Q: What is the target, and where does the binder sit?

A: The target is a GreA/GreB family elongation factor from a Peptococcaceae bacterium, possibly just one domain. The site is mostly helical and mixes hydrophobic side chains with charged ones, chiefly acidic.

Q: Here is the target sequence: MKKLSISIHAFESILESLVKLEEERDLILEYYVDPNDRARISQLIEKYIETIDLFLGIVEREDTWDKKLPLVTLDCEVEVEDILTQVRQKLRLVNATDEIKHGDVSIFSAPGNALLLKKTGSIVELELPAGKKKYRITGINAII

And here is the starting 63-residue minibinder: MSLEEKIKEYEKEARKLKRIQKKLLAKLAKAKKEGNKLLQEIFEKRLKYHEETFKKRVKEIFQ

The two are predicted to dock like this:
């Protein structure tokens, strides 16, 4: 059974982000006044946790310094490439709905949701400050 | 913070911990039944982290 493997450092990074998400759930939901939005965001959080639980249960841990991840996770860095111009940029997936720093994308925003749990090589349509364009995911890395 | 506000904050934290524990204990029981040692380790670590976080928050609330 040839399978997904990630470094032990990347594995621990995913686990730490998962624990933080569980602890911060109620604070995150307070940003959403509309009950329908709160229910939607709550369901997104639960689906993410369930998917990551399944992922963590099947990966092998390697004692390396490799930060590479097989899928887009919370608190990771994603490199995307505009499929027309081949211009690349790096994005950081964050769980806060607070002020976005340069390069940060909330997992609860439309572009963040489009990226979350996607694999390297996936083509996604993202609305970023440069406009609505199609991008290829070219790299996914844990932030250590 | 008044005593009443401290008690409300404690109860909020306690309810949060109970919800998290219930979910993680169910997942841990399933992992044990399936013999998945990696998931057992993961869920035990998450339970410990949340319990320690709760203890810290209670200490801060009543300080």
């Amino acid at each position: 059974m040839k399978k997904l493997s990630i470094s032990i450092h990347a594995f621990e990074s995913i686990l730490e982000s998962l624990v933080k998400l569980e602890e911060e759930r109620d604070l995150i939901l307070e940003y959403y006044v509309d009950p329908n939005d709160r229910a939607r965001i709550s369901q997104l959080i639960e689906k993410y946790i369930e998917t990551i639980d399944l992922f963590l249960g099947i990966v092998e841990r390697e004692d390396t310094w490799d930060k590479k991840l097989p899928l887009v996770t919370l608190d990771c860095e994603v490199e995307v490439e505009d499929i027309l111009t081949q211009v690349r940029q790096k994005l950081r997936l964050v769980n806060a709905t607070d002020e976005i720093k340069h390069g940060d994308v909330s997992i609860f925003s439309a572009p963040g949701n489009a990226l979350l749990l996607k694999k390297t090589g996936s083509i996604v349509e993202l609305e970023l400050p440069a406009g609505k364009k199609k991008y290829r995911i070219t790299g996914i890395n844990a932030i250590i | 913070m008044s005593l009443e506000e401290k008690i409300k904050e404690y109860e909020k934290e306690a309810r949060k911990l109970k919800r998290i524990q219930k979910k993680l204990l169910a997942k841990l029981a399933k992992a044990k039944k399936e013999g998945n040692k990696l998931l057992q380790e993961i869920f035990e670590k998450r339970l410990k982290y949340h319990e320690e976080t709760f203890k810290k928050r209670v200490k801060e609330i009543f300080q």

How are mutations judged?

A: Each trial is compared with the parent, the best design so far. The structures are modeled and every statement about binding is predicted from them, with nothing measured.

Q: What does R46M, in the binder's second helix, do?

A: Predicted binding is far weaker. R46 lies against target L15, L18 and V19 and forms salt bridges with E22 and D53. With methionine, the binder has no reliable placement, plausibly because a neutral chain cannot pair with those acids.

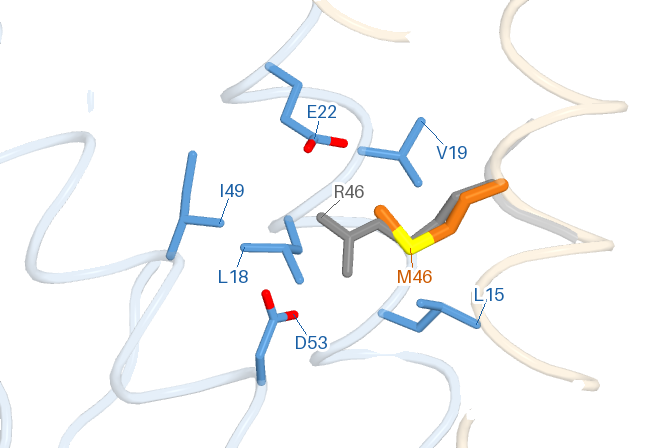
R46M overlaid on the parent's pose, with the old side chain gray, the new one orange and target residues, including V19, E22 and D53, blue. These views use one predicted model apiece and draw its polar contacts as dashes; only those that persist from model to model count as bonds in the text.

Q: And L39N, in the same helix?

A: Predicted affinity is lower. L39 rests on target G57, which asparagine only grazes, and binder F43 loses contact with target D53. Glycine leaves an open surface that leucine probably covers better.

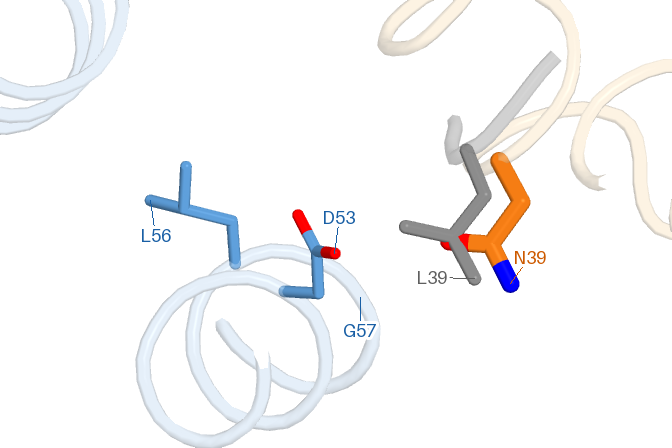
L39N beside target D53, L56 and G57.

Q: How does R46Y fare?

A: It is predicted to destabilize the complex greatly, and no dependable pose emerges. Tyrosine offers bulk and a hydroxyl, but these apparently cannot replace a positive charge between target E22 and D53.

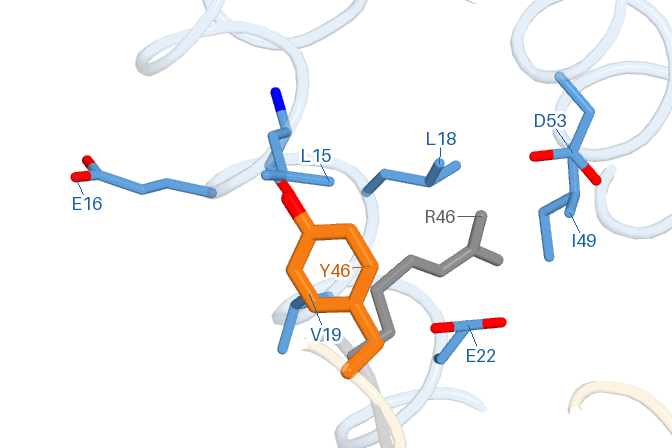
R46Y on the parent's pose, near target L15, V19, E22 and D53.

Q: What about E41L?

A: Predicted binding is essentially unchanged, so the parent stays. E41, on the second helix, pairs with target R61, whereas leucine makes no lasting contact. Binder K45 also ceases to sit near R61, so reduced repulsion may offset the lost salt bridge.

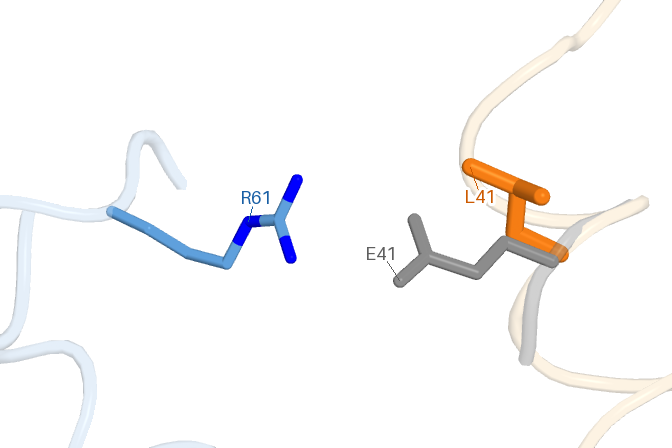
E41L with target R61.

Q: What happens with H50A?

A: Predicted binding is weaker. H50, a turn beyond R46, fits against target V19, E22 and E23 and hydrogen bonds to the glutamates. Alanine hardly reaches E23, giving up both packing and polar contacts.

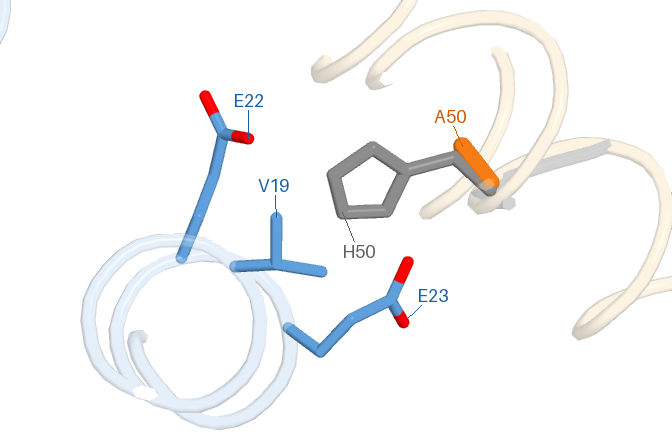
H50A facing target V19, E22 and E23.

Q: And K27I, in the first helix?

A: Predicted affinity is much lower. K27 forms a salt bridge with target D53, and with isoleucine the binder's position becomes uncertain. This suggests that D53 needs the lysine even with binder R46 nearby.

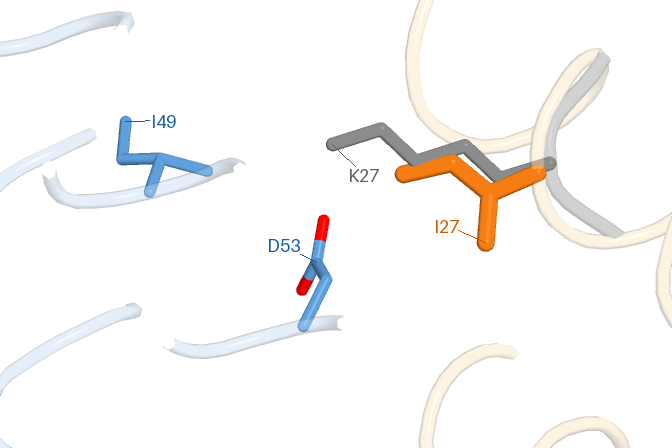
K27I on the parent's pose, beside target I49 and D53.

Q: What does I42E do?

A: It is predicted to destabilize the complex severely, leaving no trustworthy pose. I42, on the second helix, nestles against target F11 and L56. Burying a carboxylate among those hydrophobic groups is probably costly.

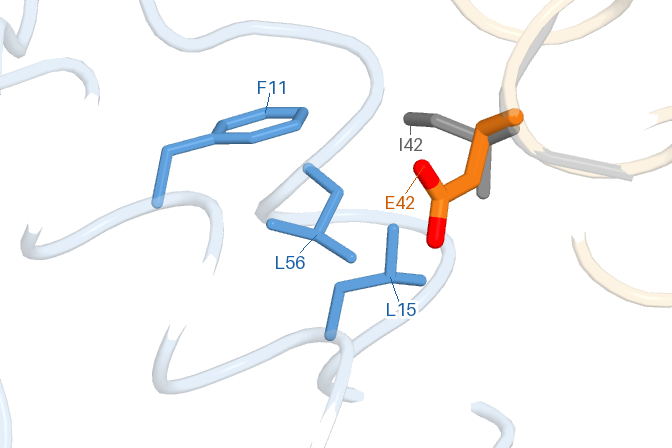
I42E on the parent's pose, with target F11, L15 and L56.

Q: And I42V?

A: Predicted binding is stronger, and this variant becomes the parent. Valine keeps the contacts with target F11 and L56 and adds L15, while binder Y49 gains a hydrogen bond to target E12. A smaller, still hydrophobic side chain may let the helix settle more comfortably.

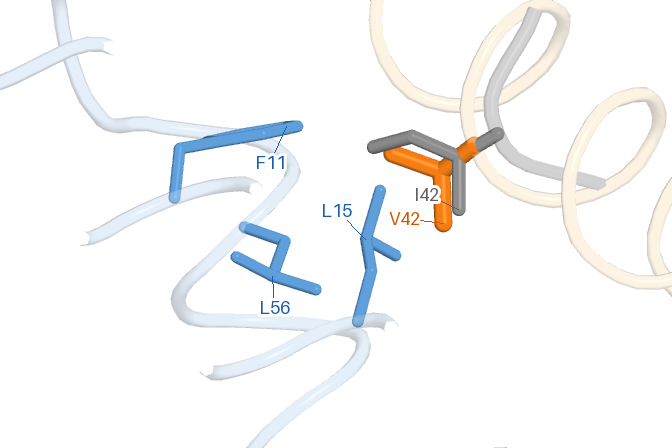
I42V among target F11, L15 and L56.

Q: How about R57N, late in the second helix?

A: Predicted affinity is about the same, and the mutation is not kept. R57 pairs with target E23 in the starting design but has no stable contact in this parent. Asparagine only brushes E23, so little seems at stake.

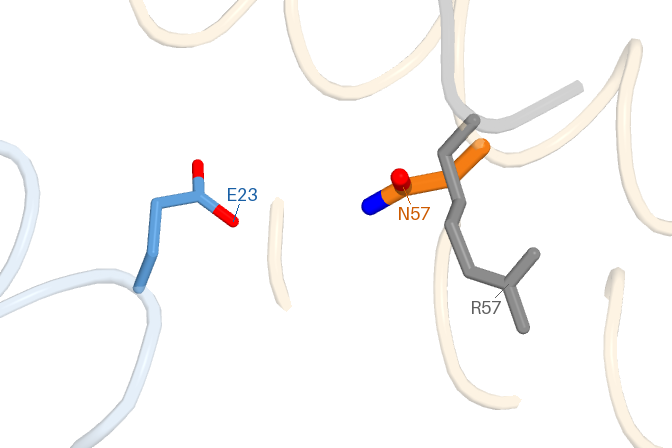
R57N near target E23.

Q: What comes of R46N?

A: Predicted binding is much weaker, with no reliable placement. Short, neutral asparagine presumably supplies neither arginine's reach across target L15, L18 and V19 nor its charge for E22 and D53.

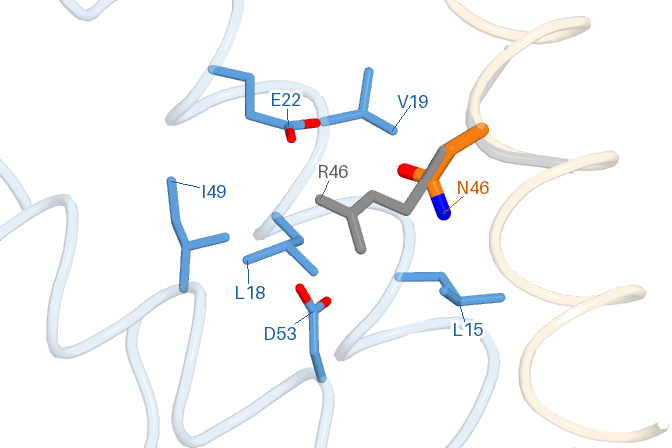
R46N on the parent's pose, near target L15, L18, V19, E22 and D53.

Q: And H50F?

A: Predicted affinity is far lower. Phenylalanine still covers target V19, E22 and E23 but loses histidine's hydrogen bonds, and binder K16 loses its salt bridge to E23. New contacts elsewhere, including binder K27 with target E50, do not compensate. The ring may shield the acids from water without offering them a polar partner.

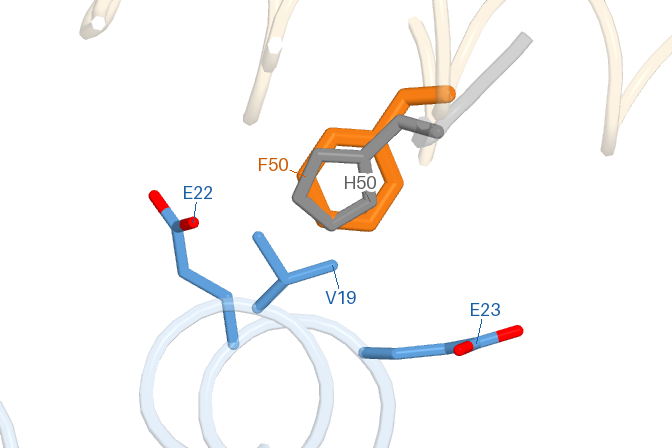
H50F against target V19, E22 and E23.

Q: What does K45N do?

A: It is predicted to destabilize the complex. In this parent, K45 pairs with target E12, although it also lies near positive R61. Asparagine merely skims target L15, and contacts from binder Y49 to E12 and binder L38 to target F11 disappear. The lysine's attraction seems to outweigh its repulsion.

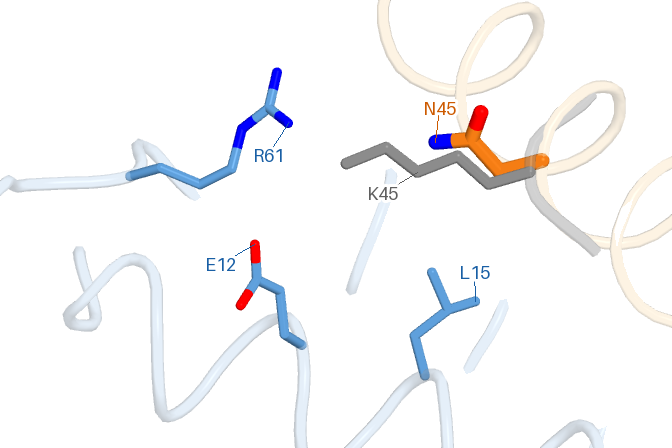
K45N with target E12, L15 and R61.

Q: What about T53I?

A: It is predicted to stabilize the complex, and it joins I42V in the parent. Threonine and isoleucine both lean on target E23 from the second helix, so the contacts do not explain the gain. Isoleucine's larger nonpolar surface or greater helix propensity might contribute.

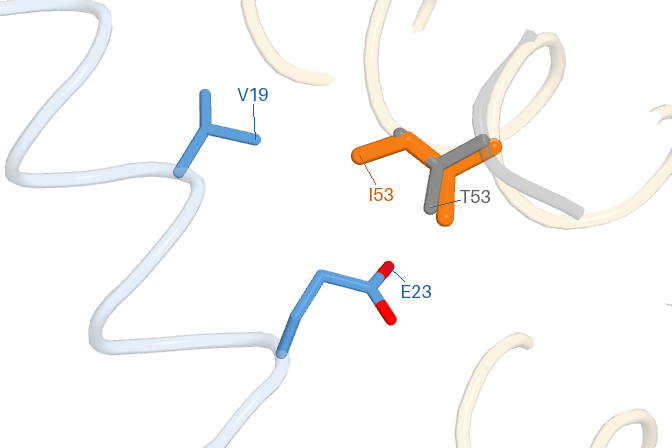
T53I beside target V19 and E23.

Q: How does R46H fare?

A: Predicted binding is far weaker, and the pose is uncertain. Here arginine touches target L15 and V19 while bridging E22 and D53. Histidine is shorter and mostly uncharged at neutral pH, so it probably cannot do the same.

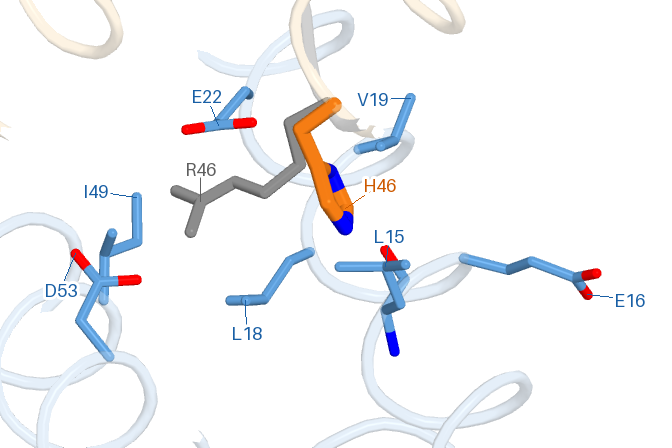
R46H on the parent's pose, near target L15, V19, E22 and D53.

Q: And L38V, early in the second helix?

A: Predicted affinity hardly moves, and leucine stays. L38 lies on target F11 and G57, while valine makes only glancing contact with these, L56 and R61. That packing appears to contribute little.

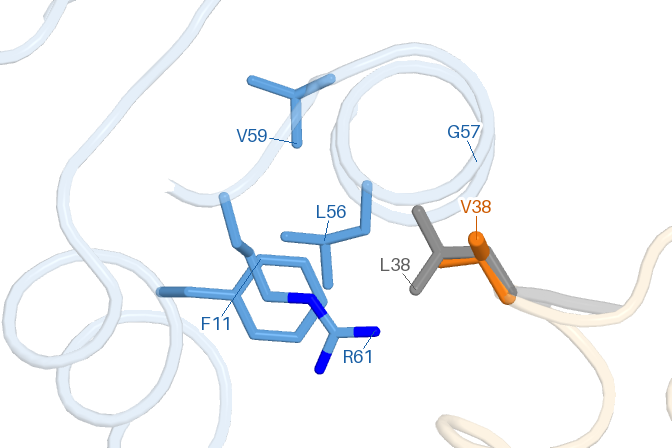
L38V near target F11, L56, G57 and R61.

Q: What happens with H50I?

A: Predicted binding is weaker. Isoleucine still meets target E23, but loses histidine's hydrogen bonds and its packing with V19 and E22. Binder R57 gains a salt bridge to E23, while binder K23 loses its own to target E46. Missing polar contacts are again a likely cause.

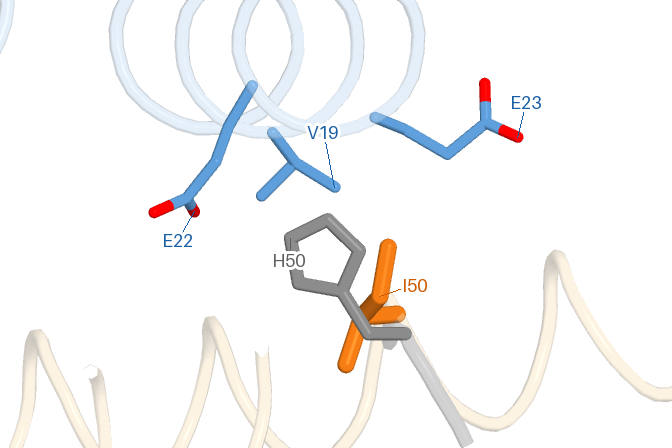
H50I facing target V19, E22 and E23.

Q: What does L38N do?

A: It leaves predicted binding about level and is not carried forward. Asparagine gives up target F11, stays against G57 and hydrogen bonds to the backbone of G57 and V59, perhaps an even exchange.

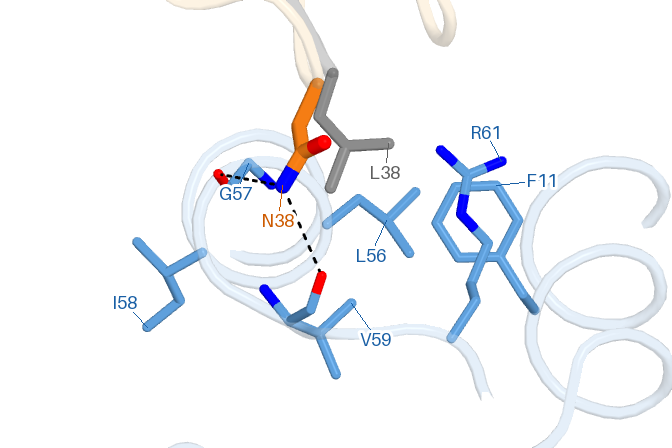
L38N with target F11, G57 and V59.

Q: And E41M?

A: Predicted affinity is much the same, so the parent stands. Methionine trades the salt bridge with target R61 for packing against F11. As with E41L, that bridge seems dispensable.

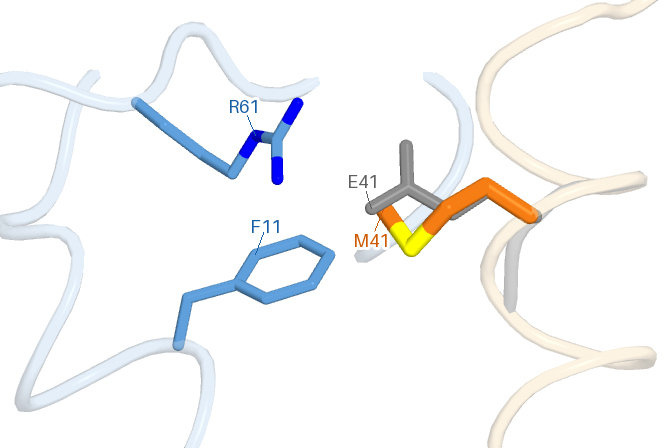
E41M beside target F11 and R61.

Q: Which design is best overall?

A: The one carrying I42V and T53I, with far stronger predicted binding than the start and a confidently modeled interface. Its sequence is: MSLEEKIKEYEKEARKLKRIQKKLLAKLAKAKKEGNKLLQEVFEKRLKYHEEIFKKRVKEIFQ

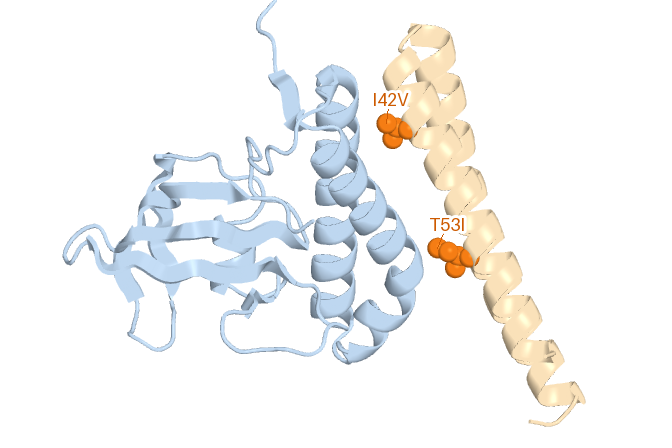
The final complex, with the target pale blue, the binder pale orange and the I42V and T53I side chains as orange spheres.

Q: What does this target want from a binder?

A: The predictions favor positive and polar side chains facing its acids. Binder R46 pairs with target E22 and D53, binder K27 with D53, and binder K45 with target E12, while binder H50 hydrogen bonds to target E22 and E23.

They also favor well-sized hydrophobic residues: valine at binder position 42 against target F11 and L56, leucine at 39 over target G57, and isoleucine at 53 beside target E23. Binder positions 38, 41 and 57 tolerate the substitutions tried.

They argue against replacing binder R46, removing the charge at 27 or 45, making 50 nonpolar, or putting glutamate at 42 or asparagine at 39.